Engineer: The target is PhnB, a putative glyoxalase superfamily protein from the Bacteroidota/Chlorobiota group: MESLSPNFFVNNITETIEFYKLLGFNTIMTVPEEGVDYIWAMMSNGNVNLMFQTFESLGNELPEVTRTDGGSLLLYIKLKGIRDFFETIKDKVTILKGLEKTFYGATEFSIKDINGYVLTFAEDE

The starting design is a 64-residue minibinder: SEKERALSFLRAFVKAKRKGIPIPNTVYIAALRDLVIVEEMLKSPNFEVKYNPKEGRYEMKTLV

Folding the sequences together gives this model.
Amino acid sequence: MESLSPNFFVNNITETIEFYKLLGFNTIMTVPEEGVDYIWAMMSNGNVNLMFQTFESLGNELPEVTRTDGGSLLLYIKLKGIRDFFETIKDKVTILKGLEKTFYGATEFSIKDINGYVLTFAEDE
Amino acid sequence: SEKERALSFLRAFVKAKRKGIPIPNTVYIAALRDLVIVEEMLKSPNFEVKYNPKEGRYEMKTLV
């Protein structure tokens, strides 16, 4: 295996792009290339690559993929400088759990994205 | 327009191939629905599609 790029299903690509820019992600590519009715985008921050696709564009393909917001997964994202990152975004996003130390020595916080997906950010300190 | 949107899909796929950017097959399938509409439009006697070797791409011209 060489890489992982999760493909999240969402209602609106443009709104998702704007949300993930707040988290420091940059747009790598969109489909279509131009316009406002994108069906897919790829975004990255360092080694983390995320894809987003509209529920509408999925249609009846892969019926095993649930068509509900947020799904049943959580993204665990490691980074450096978690306290500064938290201060930068805390007033811009829904905080599910604030900064806390875990019993195994990590500092974590959790958010809900605009689409209902849960992200947990962590730093090993 | 539908023509401009379909051409924008085609440009995105060419760009992805050129840059080695992975696009999931479910995205290609969605775009094929739009490309069928453009394919029918390009068969109209009012349009011509030719490969431009200098630009390395297909171009559409109206025949008016």
């Amino acid at each position: 295996m060489e890489s992982l790029s999760p493909n999240f299903f969402v209602n609106n690509i443009t709104e998702t792009i704007e949300f993930y820019k707040l988290l420091g992600f940059n747009t790598i590519m969109t489909v279509p290339e131009e316009g406002v009715d994108y069906i897919w985008a790829m975004m990255s921050n360092g080694n983390v690559n995320l894809m987003f696709q509209t529920f509408e564009s999925l249609g009846n393909e892969l019926p095993e993929v649930t068509r509900t917001d947020g799904g049943s997964l959580l993204l665990y994202i490691k980074l450096k400088g978690i306290r500064d990152f938290f201060e930068t975004i805390k007033d811009k996003v829904t905080i599910l759990k604030g900064l806390e130390k875990t019993f195994y020595g990590a500092t974590e916080f959790s958010i809900k994205d605009i689409n209902g997906y849960v992200l947990t950010f962590a730093e090993d300190e | 327009s539908e023509k401009e949107r379909a051409l924008s899909f085609l440009r995105a796929f060419v760009k992805a191939k050129r840059k080695g950017i992975p696009i999931p097959n479910t995205v290609y399938i969605a775009a094929l629905r739009d490309l069928v509409i453009v394919e029918e439009m390009l068969k109209s006697p009012n349009f011509e599609v030719k490969y431009n070797p200098k630009e390395g791409r297909y171009e559409m011209k109206t025949l008016v």

How does it sit?

Analyst: Its first two helices and their connecting loop cover a hydrophobic patch formed by the target's M29, V31, I39, W40 and M51. The binder's T26 hydrogen-bonds to target Q53, and its R11 and K15 pair with acidic residues nearby. Every structure and binding change here is computed, not measured.

Engineer: Do the swaps P24->V, T26->Q, V27->E and I29->R together reduce predicted affinity?

Analyst: Yes, sharply, and no reliable pose emerges. Originally, binder P24 and V27 rest against target W40, T26 bonds to Q53, and I29 touches E61. Burying a charge at position 27 is plausibly costly, but no swap is isolated. The starting design remains the template, our best so far.

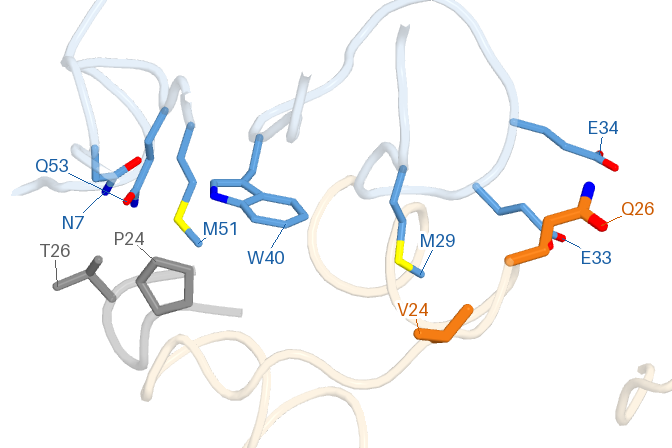
P24->V and T26->Q overlaid on the earlier pose near target W40, M51 and Q53, with old side chains gray, new ones orange and target residues blue. Each close-up shows one of several predicted models, with close polar atoms joined by dashes; only those that persist from model to model count as bonds in the text.

Engineer: Claim: the E55->K candidate is a better predicted binder than the template. Agree?

Analyst: Disagree; it's about equal. Neither side chain at this loop position holds a contact with the target, which may be why reversing the charge matters little. The template stands.

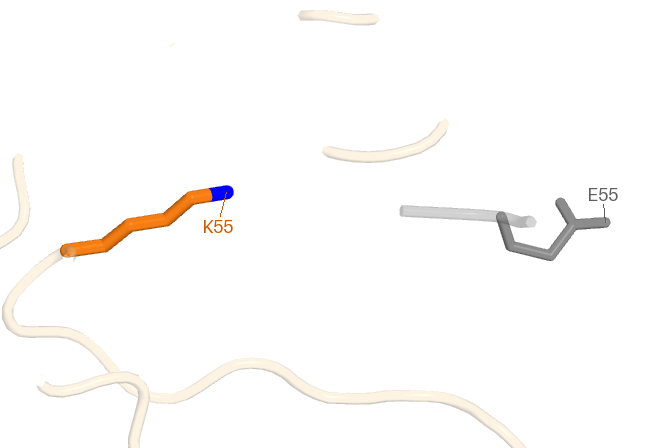
E55->K, with the old binder overlaid on the new pose and no target residue close enough to draw.

Engineer: Rate R11->P, K15->Q, A16->G and I23->Y together: positive, negative or null?

Analyst: Strongly negative in the model, with no credible pose. In the template, R11 and K15 form salt bridges to target E33, A16 meets M29, and I23 meets W40. Proline and glycine could also destabilize the first helix. The set is dropped.

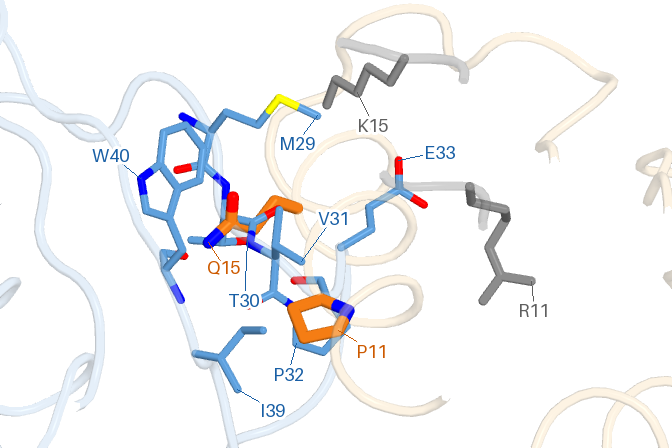
R11->P and K15->Q overlaid on the earlier pose near target M29, V31 and E33.

Engineer: Does S8->G reduce predicted affinity?

Analyst: No, it leaves it about as is. The serine's hydrogen bonds to the backbone of target E33 and E34 go, but the backbone-to-backbone bond with E33 survives. The hydroxyl seems dispensable, though the template keeps it.

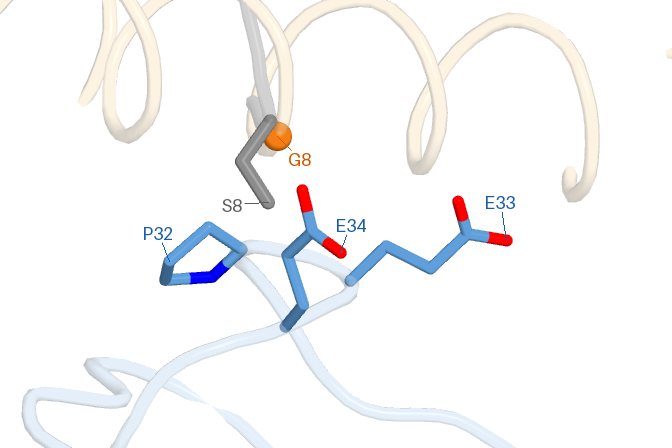
S8->G beside target P32, E33 and E34.

Engineer: Claim: I21->L improves on the template.

Analyst: Disagree; it's predicted to bind worse. Leucine still leans on target M29, but the neighboring binder P22 loses M51. The different branching may shift the loop, so isoleucine stays.

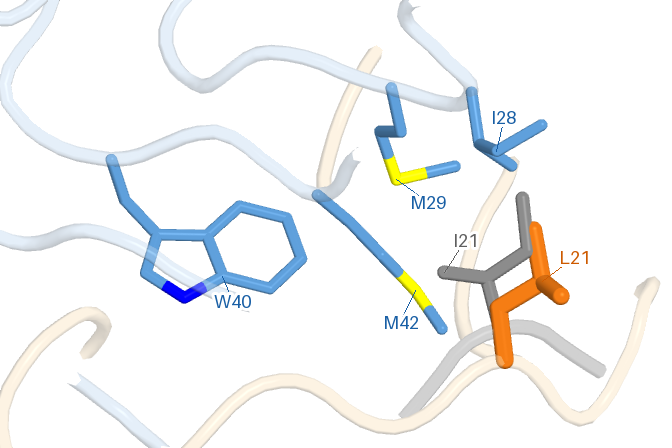
I21->L near target I28, M29, W40 and M42.

Engineer: How do you rate A16->P?

Analyst: Very negative, most likely, and the model cannot place the binder with confidence. A16 lies in the first helix, against target M29. Proline lacks the amide hydrogen a helix needs and probably distorts this stretch. Alanine stays.

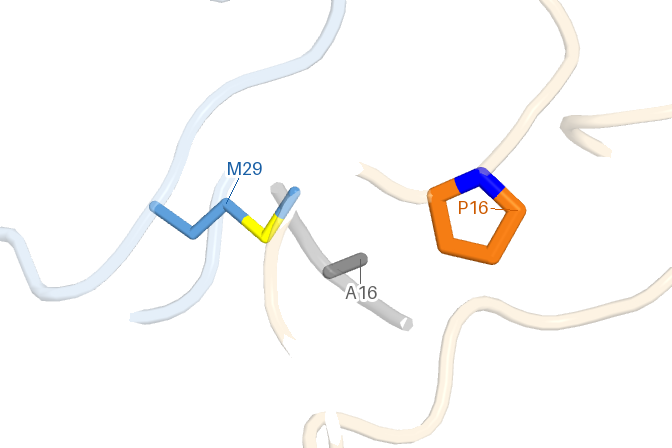
A16->P beside target M29.

Engineer: Does A31->L, in the second helix, lower predicted affinity?

Analyst: Yes. Alanine grazes target I39, and leucine only brushes V31 and I39. Meanwhile binder F13 loses target V31, and R11 loses its salt bridge to E33. The extra bulk may push the first helix aside, and it isn't kept.

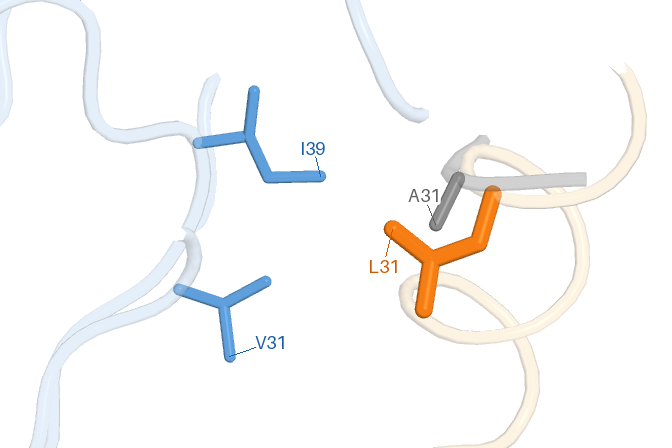
A31->L near target V31 and I39.

Engineer: Claim: the V27->Y candidate binds better.

Analyst: Disagree; the prediction is far worse, with no dependable pose. The valine nestles among target V31, I39, W40 and Q53, where a tyrosine ring probably cannot fit. The template is unchanged.

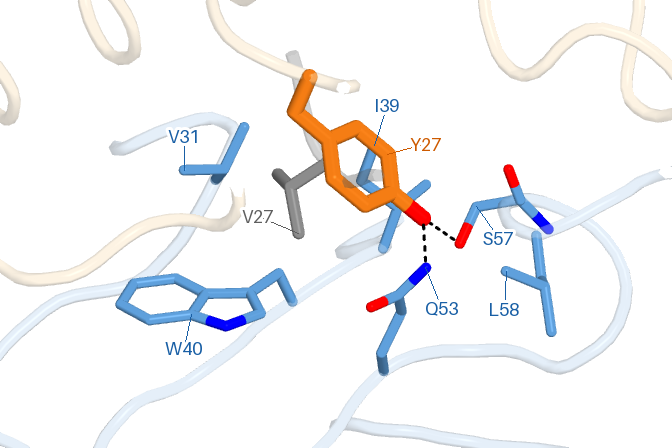
V27->Y among target V31, I39, W40 and Q53.

Engineer: Rate the combination of F9->H, R11->M, I23->L and A31->F.

Analyst: Heavily negative by prediction, and the pose becomes uncertain. Binder F9 normally covers target V31, P32 and I39, while R11 pairs with E33 and E34, and I23 touches W40. Lost hydrophobic surface, lost charge and crowding at position 31 could all contribute. None is adopted.

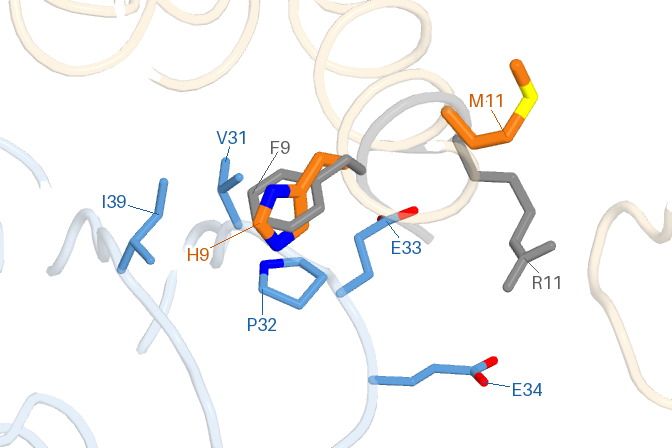
F9->H and R11->M near target V31, P32, E33, E34 and I39.

Engineer: Does R33->K, in the second helix, reduce predicted affinity?

Analyst: No, it raises it. The arginine's hydrogen bond to the backbone of target S57 goes, and lysine finds no lasting partner. Binder R57 gains a salt bridge to target E34, while R11 loses one to E33. These trades don't clearly explain the gain, but this becomes the template.

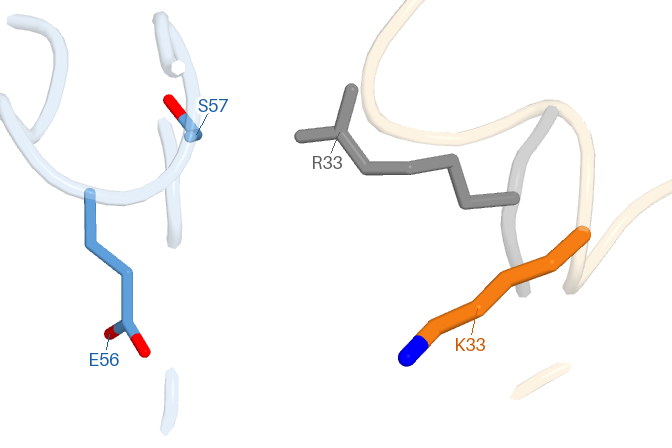
R33->K near target E56 and S57.

Engineer: Claim: adding M41->L makes a better binder.

Analyst: Agree, it's predicted to bind better. Neither residue, in the third helix, steadily touches the target. Binder R11 regains target E33, and R57 switches from E34 to E61. The effect is presumably indirect, perhaps through the binder's own packing. L41 carries forward.

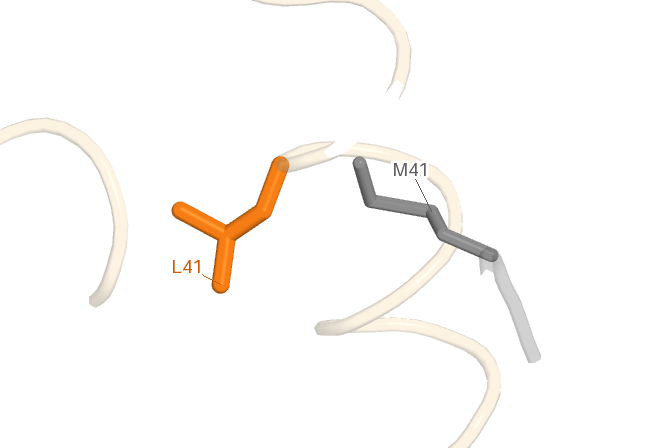
M41->L, with the old binder overlaid on the new pose and no target residue within drawing range.

Engineer: Is N46->Y positive, negative or null?

Analyst: Null, most likely. This loop position has no stable target contact before or after, so the ring apparently adds nothing. The template keeps asparagine.

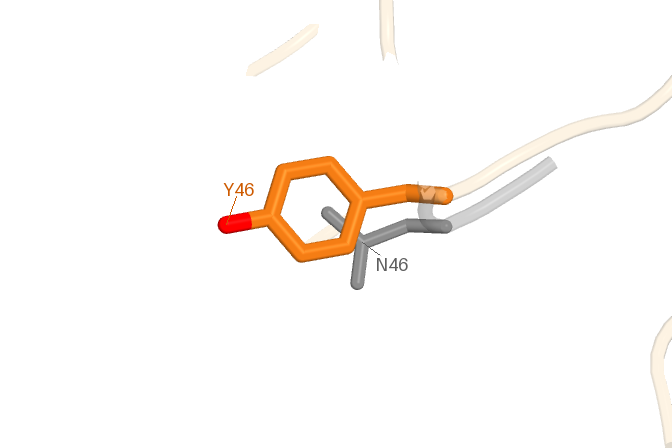
N46->Y, with no target residue near enough to show.

Engineer: Do P24->K, V27->A, K33->Q and R57->K together weaken predicted binding?

Analyst: Yes, greatly, leaving no trustworthy pose. The set alters P24 and V27, both partners of target W40, along with the lightly engaged K33 and the R57 that pairs with target E61. Lost hydrophobic packing is a plausible cause, though unproven. All are discarded.

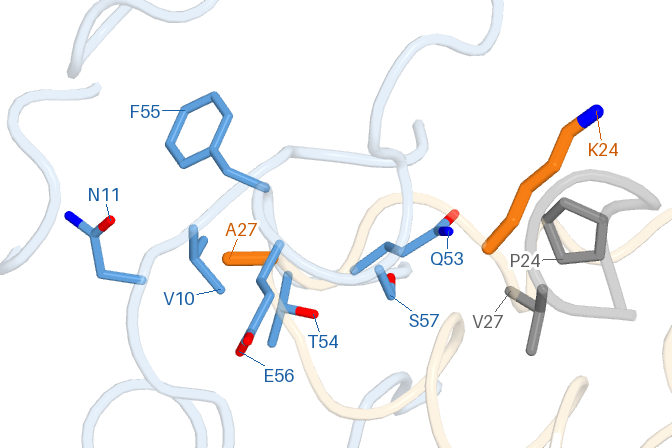
V27->A and P24->K overlaid on the earlier pose near target Q53, T54, F55 and S57.

Engineer: Claim: the F13->Y candidate beats the template.

Analyst: Agree, the model favors it. Both rings reach from the first helix to target V31, and binder R11 loses some packing against E33. The new hydroxyl shows no target bond, so the contacts leave the gain unexplained. Y13 enters the template.

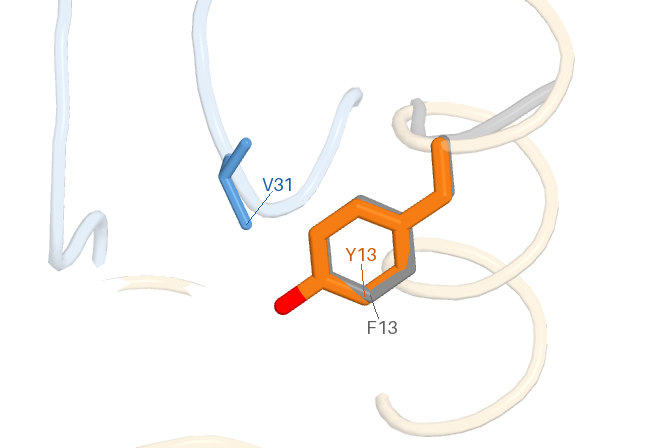
F13->Y beside target V31.

Engineer: What's your rating for L32->A?

Analyst: Strongly negative, by prediction. Neither residue makes a persistent target contact, so the interface offers no direct reason. Leucine may brace the second helix within the binder's fold, and it stays.

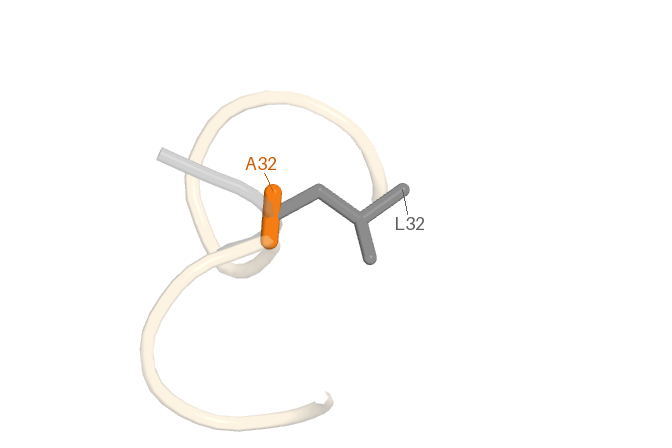
L32->A, with no target residue close enough to appear.

Engineer: Do Y13->F, I29->R, K33->R and T62->I together reduce predicted affinity?

Analyst: No, they raise it. Binder R29 keeps isoleucine's contact with target E61 and adds a salt bridge. Where K33 only skimmed the surface, R33 also pairs with E61 and bonds to the S57 backbone. F13 still meets V31, and position 62 stays off the interface. Charge pairing may help, but the credit belongs to the group, which forms the new template.

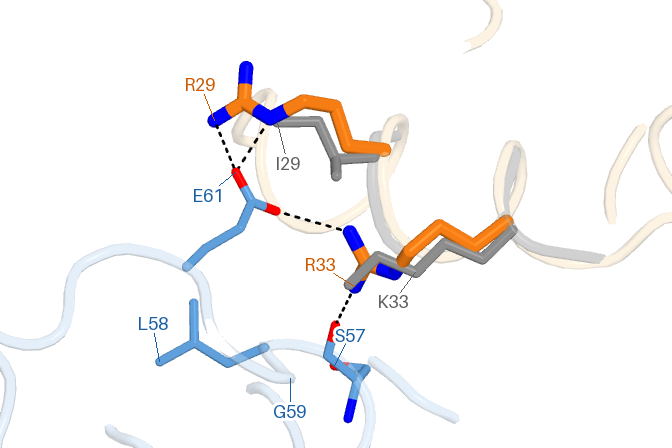
K33->R and I29->R near target S57, L58, G59 and E61.

Engineer: Claim: R5->Q, S8->A, R11->F and V27->I together give a better binder.

Analyst: Disagree; the model has it binding worse. Position 5 loses its hydrogen bond to target D37, position 8 keeps only its main-chain bond to E33, and position 11 gives up its salt bridges to E33 and E34. I27 retains valine's partners, but binder T26 loses its backbone bond to Q53. Binder K15 picks up E33, apparently too little compensation. The template holds.

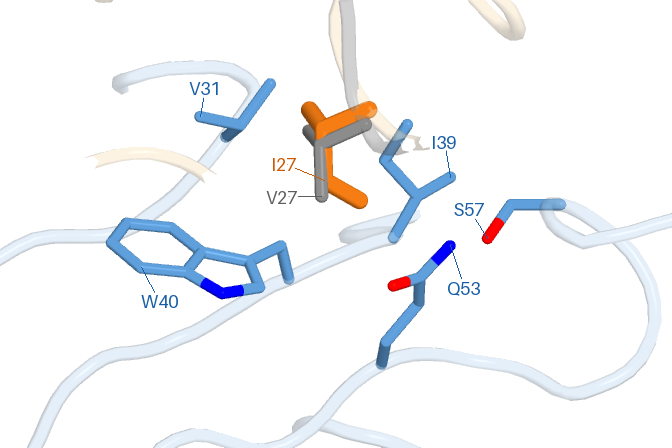
V27->I among target V31, I39, W40 and Q53.

Engineer: Rate I23->F for affinity.

Analyst: Negative, most likely. The ring keeps target W40 but trades M29 for V31. Binder P22 loses M51, and P24 loses W40 while gaining N7. The larger side chain seems to unseat the loop, so isoleucine remains.

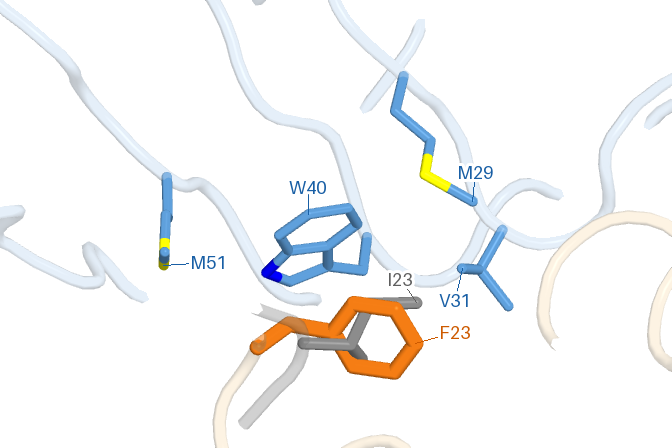
I23->F near target M29, V31, W40 and M51.

Engineer: Does R29->H reduce predicted affinity?

Analyst: No, it's essentially unchanged. Histidine still lies against target E61, with a hydrogen bond replacing the salt bridge, and binder T26 now touches E61 too. A polar partner may suffice here. The template keeps arginine.

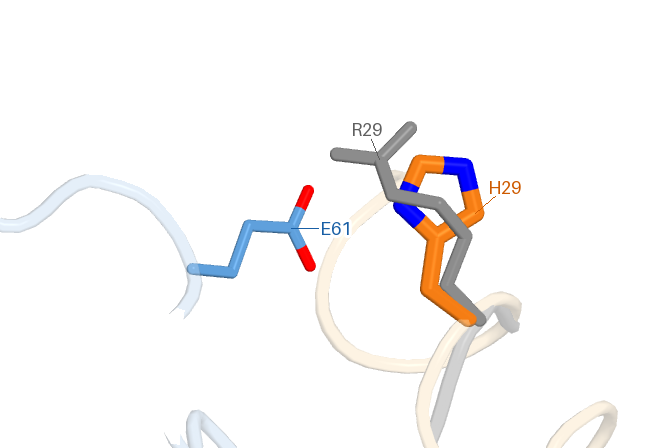
R29->H beside target E61.

Engineer: Which design comes out best overall?

Analyst: The template carrying I29->R, M41->L and T62->I, with positions 13 and 33 back at their starting residues. It is predicted to bind far better than the start, with a confident interface.

Its sequence is: SEKERALSFLRAFVKAKRKGIPIPNTVYRAALRDLVIVEELLKSPNFEVKYNPKEGRYEMKILV

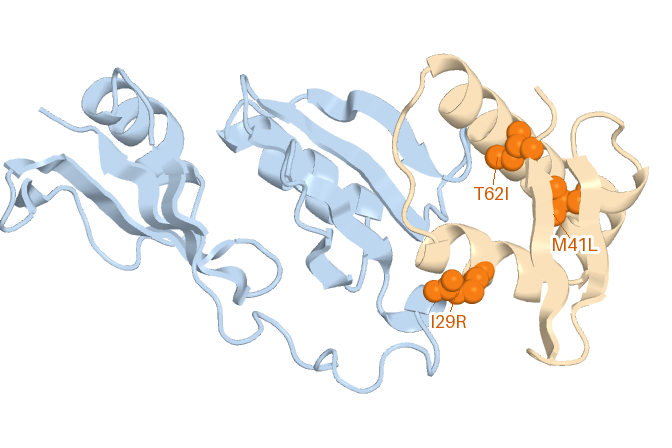
The final complex, with the target pale blue, the binder pale orange and side chains that differ from the start as orange spheres.

Engineer: So what does this target want from a binder?

Analyst: The predictions favor closely fitted hydrophobic side chains over target M29, V31, I39, W40 and M51. On the binder, that means aromatic rings at 9 and 13, alanines at 12, 16 and 31, isoleucines at 21 and 23, prolines at 22 and 24, and a compact valine at 27. Several of these rest on modelled contacts or grouped swaps alone.

Around that patch, the favored design has polar partners: T26 for target Q53, R5 and S8 for the target's loop backbone, R11 for E33 and E34, and arginines at 29 and 33 for E61. Histidine does about as well at 29, as does glycine at 8. Away from the interface, leucines at 32 and 41 are preferred.

The predictions argue against proline in the first helix, extra bulk at 23, 27 or 31, rebranching at 21, and trimming L32 just because it seems not to touch the target.